# Side-chain changes at the interface of a minibinder with a Roseivirga DUF2384 protein

The starting design was a helical minibinder of 75 residues, modelled with its third and fourth helices and an adjoining loop lying against a DUF2384 domain-containing protein from Roseivirga.

Target sequence: MGNEYTIPEFPDSVVEEAFVAYLISHTISSNYVPFIKEFTTLNDEIISDCLNINVKTYRSYRDKTVELKPIQQEHTLAMLSVLKHGVKVFDSKEKLTEWLQKPNYFFDNLPPFQFLKTISGIQFLDHKLSSIESGDTI

Starting binder sequence: MSYVEELAQAGVFISEEEFEKIIKRLKKKFPEYSSFYLRKLFVYVAKRNPKLSLAEQEKIVQEILRERNARIAAQ

The predicted pose of the binder on its target:
């Protein structure tokens, strides 16, 4: 009976206080990393590159849990949170992923997934998702 | 709205220069955390403790980070 496959309740925004509050009270170990696939269909190579780890390490997190350095914990939670927000905005992980992969004028004509590589990029993504949600931009 | 403006709305009065000095001190002491997180954590703490001094608010942030580091190290 494992709870490893139960999706933890984590924030759906990087820019709101819930994100900081969650990091105060929770440790984000590598067992959070596989949950990224619950919110996107990006391939393993893209996800591992965004996390700044090789794909073999990324895949190993399906089978083992290790502690992450504080910056890695922030990045992992930020990526999960922004993707969860994106699924809510686009109604499905498939629609979100399609949007993430198309070059976008507001992202310097890059695919928005490129902005998952850094915490600051994720913050920008989260702000853009909020703008789309309110109808202010595409 | 800037963090300084957000803090002022909560009764915490700090200049941009003072805020950046606090964040630089925190980053020097806790380089393992992003400046993004350090800013948000200070704002979070200060808003919930607006009658404490900036130095006391900064000390609470340090305590939170030390406790978190201790939890991570105990894993």
């Amino acid at each position: 009976m494992g709870n490893e496959y139960t999706i933890p309740e984590f924030p759906d925004s990087v820019v709101e206080e819930a994100f900081v509050a969650y990091l105060i009270s929770h440790t984000i170990s590598s067992n959070y990393v596989p949950f990224i696939k619950e919110f996107t269909t990006l391939n393993d190579e893209i996800i591992s590159d965004c996390l700044n780890i090789n794909v073999k390490t990324y895949r190993s997190y399906r089978d083992k849990t290790v502690e992450l350095k504080p910056i890695q914990q922030e990045h992992t939670l930020a990526m999960l949170s922004v993707l969860k927000h994106g699924v809510k905005v686009f109604d499905s992980k498939e629609k979100l992923t399609e949007w993430l992969q198309k070059p976008n004028y507001f992202f310097d004509n890059l695919p928005p997934f490129q902005f998952l590589k850094t915490i600051s990029g994720i913050q920008f993504l989260d702000h853009k998702l909020s703008s789309i949600e309110s109808g202010d931009t595409i | 709205m800037s963090y300084v403006e957000e803090l002022a709305q909560a009764g915490v009065f700090i200049s941009e220069e003072e805020f950046e000095k606090i964040i630089k001190r925190l980053k020097k002491k806790f380089p393992e955390y992003s400046s993004f997180y350090l800013r948000k954590l200070f704002v979070y703490v200060a808003k919930r403790n607006p009658k404490l001094s900036l130095a006391e608010q900064e000390k609470i942030v340090q305590e939170i980070l030390r406790e978190r580091n201790a939890r991570i190290a105990a894993q």

Binder helix 3 laid Phe36, Tyr37, Leu41 and Tyr44 across a largely nonpolar target surface that included Val20, Leu23, Ile24 and Ile119. From the same helix, Lys40 reached the target backbone, and Lys47 and Arg48 formed salt bridges with target Glu17. The preceding binder loop met target Pro70, Ile71 and Glu74, while Arg68 and Arg71 of binder helix 4 hydrogen bonded to the backbone near the end of the target helix bearing Ile24.

All structures and effects reported here are computed predictions, unverified by experiment. Each mutant was made from, and compared with, the best design at that point, termed the parent sequence.

## 1. F36N and Q75K

In our computational screen, F36N with Q75K was predicted to weaken binding greatly. Binder Phe36 had rested against target Val14, Phe19, Ile119 and Gln123, and the binder's terminal Gln75 against target Glu67. The mutant could not be placed reliably on the target. Replacing an aromatic ring with a small amide in nonpolar surroundings was a plausible cause, although the changes were not separated. Neither was retained.

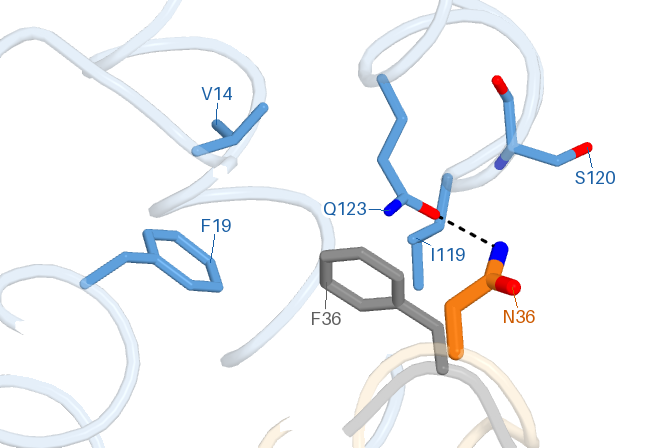
F36N beside target Val14, Phe19, Ile119 and Gln123, with the old side chain in gray, the new one in orange and target residues in blue. Here and below, any dashes link polar atoms that lie close in one sampled model; some don't hold up in repeat predictions, and the text doesn't count them.

## 2. Y37F and R48K

Introduced into binder helix 3, Y37F and R48K gave a predicted affinity that was essentially conserved. Phe37 kept the tyrosine's contacts with target Val20, Leu23 and Glu74 and added Ile24. Binder Lys48 preserved the salt bridge to target Glu17, which no longer lay near the like charge of binder Glu6. Both changes maintained the local chemistry, though small opposing effects could have cancelled. The parent sequence was kept.

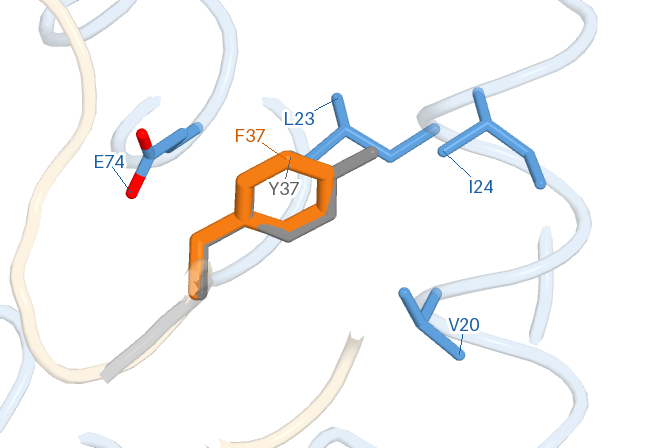
Y37F with target Val20, Leu23, Ile24 and Glu74.

## 3. E6N and Y44I

Predicted affinity for the target after E6N and Y44I was sharply reduced. Glu6, in binder helix 1, had sat near the similarly charged target Glu17, while binder Tyr44 had covered target Glu17, Val20, Ala21 and Ile24. No dependable binding arrangement emerged. Since relieving a charge repulsion should do little harm, loss of the broad ring was the likelier explanation, but this was not tested alone. Both changes were discarded.

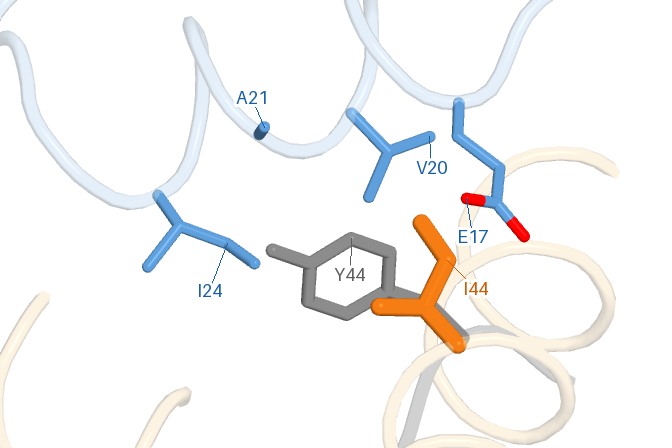
Y44I with target Glu17, Val20, Ala21 and Ile24.

## 4. K40R and I72N

The screen predicted that K40R with I72N would strengthen binding. Binder Lys40 had hydrogen bonded to the backbone of target Val15; arginine extended this to Val14 and Glu16 while still lying against Val15 and Val20. Binder position 72, in helix 4, only grazed the target with either residue, although neighbouring Arg71 gained a hydrogen bond to target Thr27. A guanidinium group can span several backbone carbonyls, which may have contributed, but the gain belonged to the pair. Both changes entered the parent sequence.

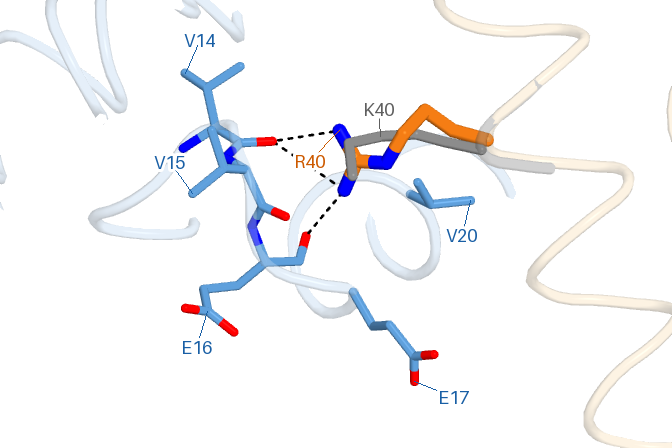
K40R with target Val14, Val15, Glu16, Glu17 and Val20.

## 5. R68I

Placed in binder helix 4, R68I improved the computed affinity. Arg68 had hydrogen bonded to target Gln73 and to the backbone of Leu23 and His26. Isoleucine instead made nonpolar contact with target Ile24, and binder Arg71 took over those backbone bonds and settled against target His26. The arginines may have been competing for one site, so that removing one added hydrophobic contact at little polar cost. R68I was carried forward.

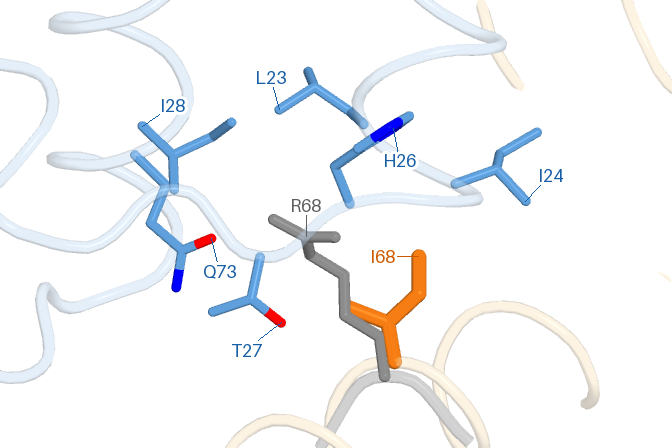
R68I with target Leu23, Ile24, His26, Thr27 and Gln73.

## 6. Y37R and I68L

After Y37R and I68L, modelled affinity was much lower. Binder Tyr37 had contacted target Val20, Leu23 and Glu74, and binder Ile68 had met target Ile24. The mutant yielded no trustworthy complex from which to read new contacts. A charged arginine may have suited the partly hydrophobic site poorly despite the nearby glutamate, although the altered branching at binder position 68 could also have mattered. The parent sequence stood.

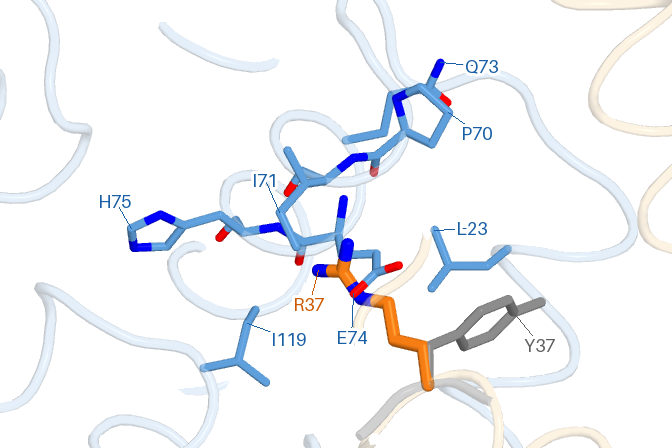
Y37R, laid onto the parent's pose, with target Leu23, Pro70, Ile71, Glu74 and Ile119.

## 7. R48M

In the screen, R48M was predicted to weaken binding. Arg48, in binder helix 3, had formed a salt bridge with target Glu17, whereas methionine found no persistent partner. Together with the tolerance of lysine in mutant 2, this suggested that positive charge was the useful property here and that a long side chain alone was insufficient. The change was dropped.

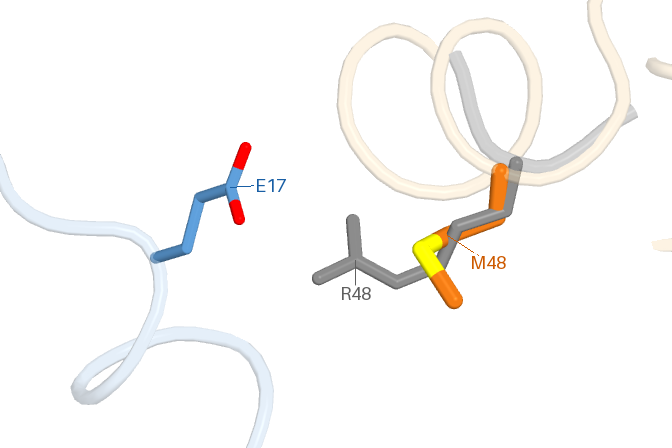
R48M with target Glu17.

## 8. Y37F

Introduced on its own, Y37F gave a higher predicted affinity. The ring stayed against target Leu23 and Glu74 but left Val20. Binder Glu32 also lost its backbone hydrogen bond with target Ile71, and binder Phe36 its contact with target Val14, so the contacts did not explain the gain. The tyrosine hydroxyl had made no hydrogen bond to the target and may have been costly to bury. The neutral result of mutant 2 could reflect either the accompanying R48K or its earlier parent. Y37F joined the parent sequence.

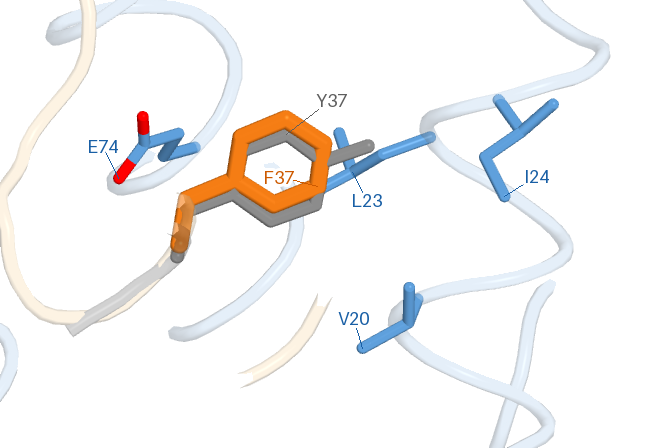
Y37F with target Val20, Leu23, Ile24 and Glu74.

## 9. I68K

Expected affinity for the target after I68K was reduced. Lysine gave up the contact with target Ile24 and behaved like the original arginine, lying against target Leu23 and bonding to Gln73 and the backbone of Leu23 and His26. Binder Arg71 lost its hold on those last two residues, although binder Phe37 gained contact with target Ile24. This near reversal of mutant 5 supported the idea of competition between binder positions 68 and 71. Ile68 was kept.

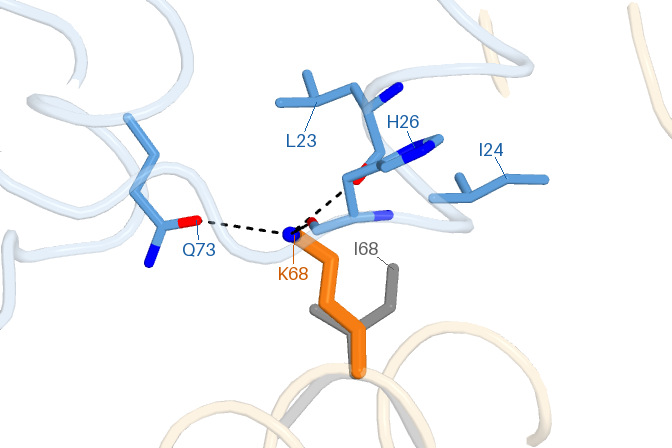
I68K with target Leu23, Ile24, His26 and Gln73.

## 10. F37S and R71M

F37S with R71M was predicted to weaken binding severely. Binder Phe37 had lain against target Leu23 and Glu74. Binder Arg71 had bonded to the backbone of target Leu23, Ile24 and His26 and to Thr27, while resting on Ser25 and His26. The mutant's position on the target was uncertain. Serine cannot fill the space of a ring, and a methionine side chain cannot donate such hydrogen bonds, so either loss might have sufficed. Neither change was adopted.

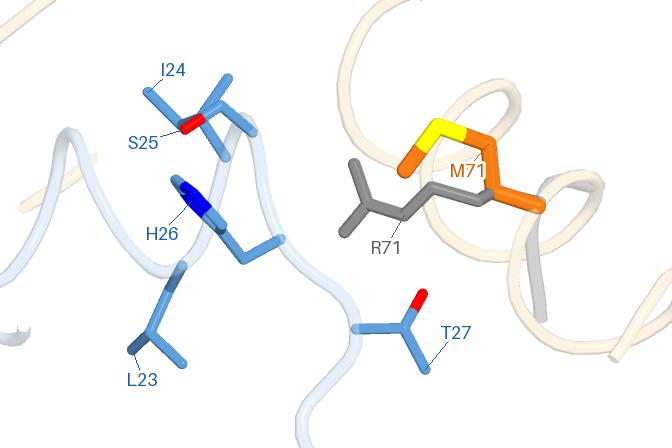
R71M, laid onto the parent's pose, with target Leu23, Ile24, Ser25, His26 and Thr27.

## 11. S34H

In the binder loop before helix 3, S34H compromised the computed affinity. Ser34 had hydrogen bonded to target Glu74 through both its backbone and its side chain. Histidine lost these bonds and only brushed target Ile71, Glu74 and Ile119. The small serine probably let its hydroxyl and backbone amide approach the carboxylate together, a geometry the bulkier ring did not reproduce. Serine was retained.

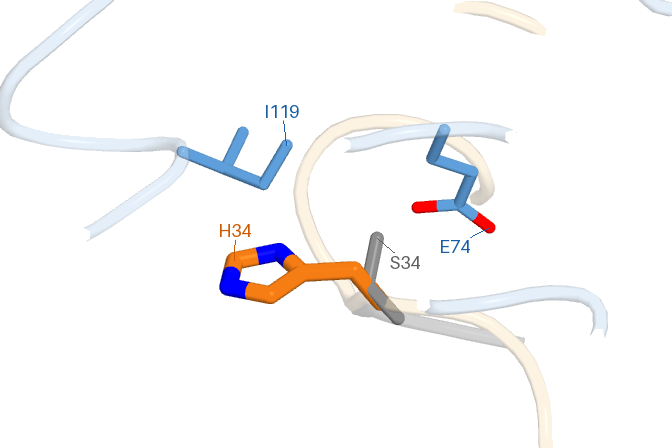
S34H with target Glu74 and Ile119.

## 12. Q75M

Predicted affinity after Q75M was about the same. In the parent sequence, the binder's last residue lay against target Thr27, and methionine did likewise. Exchanging a polar side chain for a nonpolar one of similar length apparently mattered little at the chain's end. The change was not carried forward.

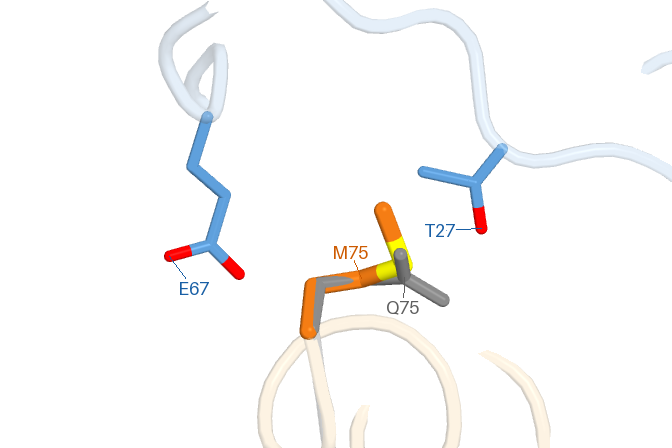
Q75M with target Thr27 and Glu67.

## 13. I64K

In our screen, I64K was predicted to leave binding largely unchanged. Ile64, in binder helix 4, had touched target Ile24, while lysine made no lasting contact. The lost interaction may have been dispensable because binder Leu41, Tyr44 and Ile68 also surrounded that residue. The parent sequence remained as it was.

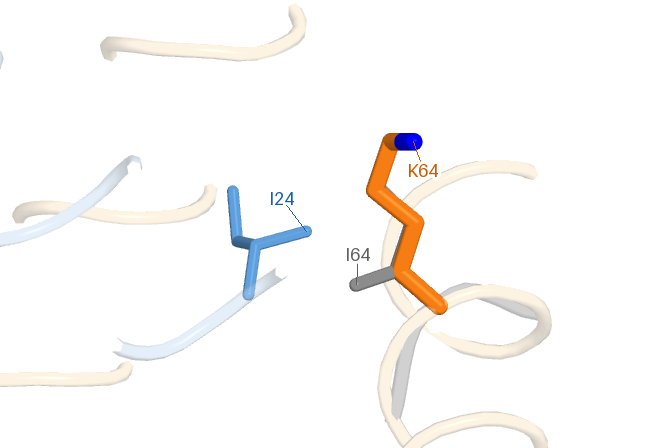
I64K with target Ile24.

## 14. Y33L

Introduced into the binder loop, Y33L gave a modelled affinity that was heavily compromised. Tyr33 had rested on target Pro70, whereas leucine made only glancing contact with Pro70 and Glu74. Elsewhere, binder Asn72 lost a hydrogen bond that it made to target Thr27 in the parent, and binder Phe36 regained target Val14. Aromatic faces stack favorably on proline rings, and the result suggested that a smaller aliphatic group was no substitute. Tyrosine was kept.

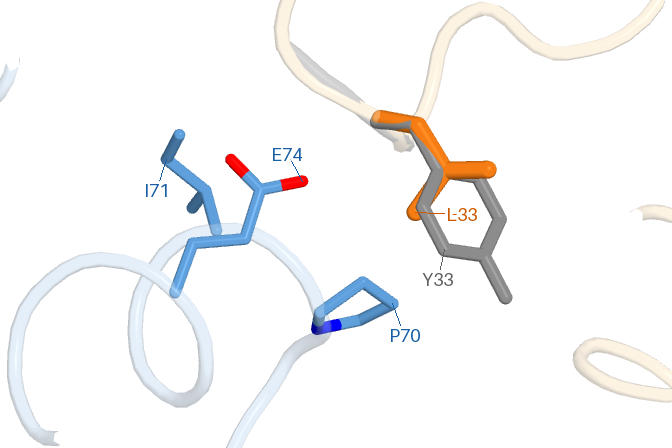
Y33L with target Pro70, Ile71 and Glu74.

## 15. R40K and N72I

Computed affinity after R40K and N72I, which undid mutant 4, was reduced. Binder Lys40 bonded to the backbone of target Val15 but not Val14 or Glu16, and binder Ile72 could not hydrogen bond to target Thr27. Starting contacts of binder Glu32, Phe36 and Phe37 returned, with target Ile71, Val14 and Val20 respectively, but evidently did not compensate. Binder Arg40 and Asn72 were retained, their separate contributions unresolved.

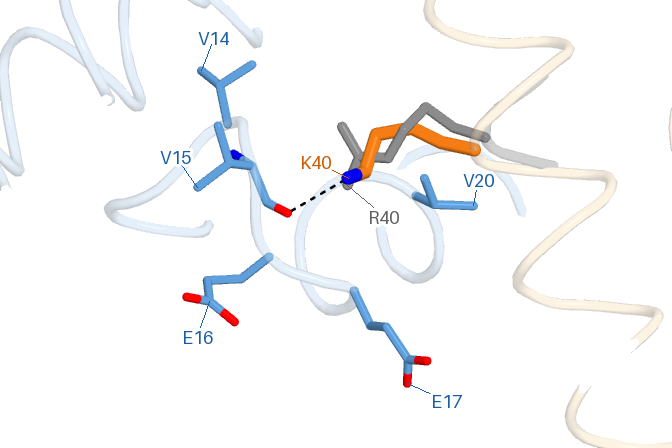
R40K with target Val14, Val15, Glu16, Glu17 and Val20.

## 16. S34D and N72M

S34D with N72M was predicted to weaken binding substantially. Binder Asp34 touched target Ile71 but replaced the hydrogen bonds to Glu74 with a nearby negative charge. Binder Met72 exchanged the bond to target Thr27 for contact with Pro70 and Gln73. Repulsion between carboxylates could explain a larger penalty than that of S34H, although the second change may have shared responsibility. Both were rejected.

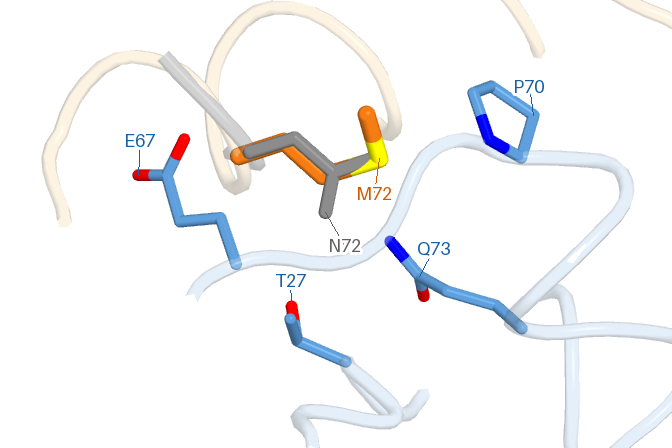
N72M with target Thr27, Glu67, Pro70 and Gln73.

## 17. R40N and K47A

Introduced together into binder helix 3, R40N and K47A gave a far lower predicted affinity. The short Asn40 touched only target Val20, losing the backbone bonds to Val14, Val15 and Glu16, and binder Ala47 lost the salt bridge to target Glu17. Binder Phe37 and Leu41 regained target Val20, binder Asn72 bonded to target Gln73, and binder Glu6 was no longer close to target Glu17. The combined polar losses probably outweighed these adjustments, and the parent sequence was kept.

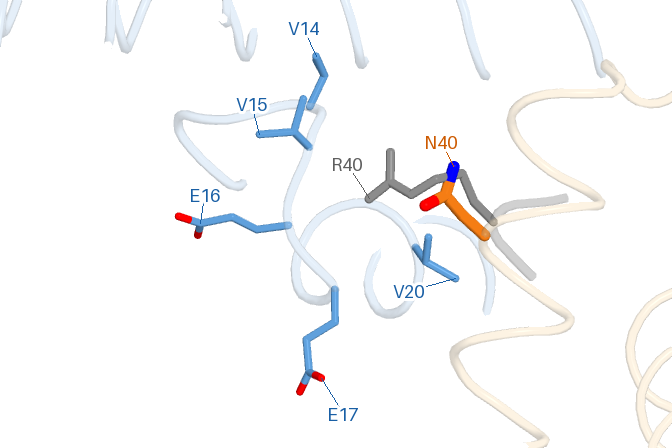
R40N with target Val14, Val15, Glu16, Glu17 and Val20.

## Final design and preferences of the target

The best design was mutant 8, which carried Y37F, K40R, R68I and I72N. It was predicted to bind far better than the starting design, and its interface was modelled with confidence.

Final binder sequence: MSYVEELAQAGVFISEEEFEKIIKRLKKKFPEYSSFFLRRLFVYVAKRNPKLSLAEQEKIVQEILREINARNAAQ

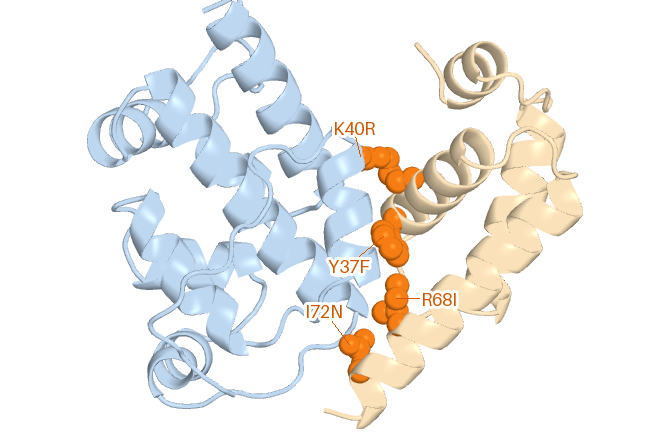
The whole final complex, with the target in pale blue, the binder in pale orange and side chains that differ from the start as orange spheres.

The predictions favored aromatic contacts bordered by well-placed hydrogen bond donors. Single changes supported binder Tyr33 against target Pro70, binder Phe37 against target Leu23 and Glu74, and the aliphatic binder Ile68 against target Ile24. Binder Phe36, on target Ile119 and Gln123, and binder Tyr44, across target Val20 and Ile24, also appeared important, though only from paired changes.

Among polar contacts, the models favored a small serine at binder position 34 for target Glu74, and positive charge at binder position 48, and perhaps 47, for target Glu17. Arginines at binder positions 40 and 71 engaged exposed backbone at either end of the target helix bearing Ile24, with binder Arg40 favored in combination with Asn72. Binder positions 64 and 75 tolerated the single changes tried.

The predictions argued against removing the interface rings, placing bulk or negative charge at binder position 34, and neutralizing the basic residues of helix 3. They also disfavored a long cation at binder position 68, where it appeared to take backbone partners that binder Arg71 could already satisfy.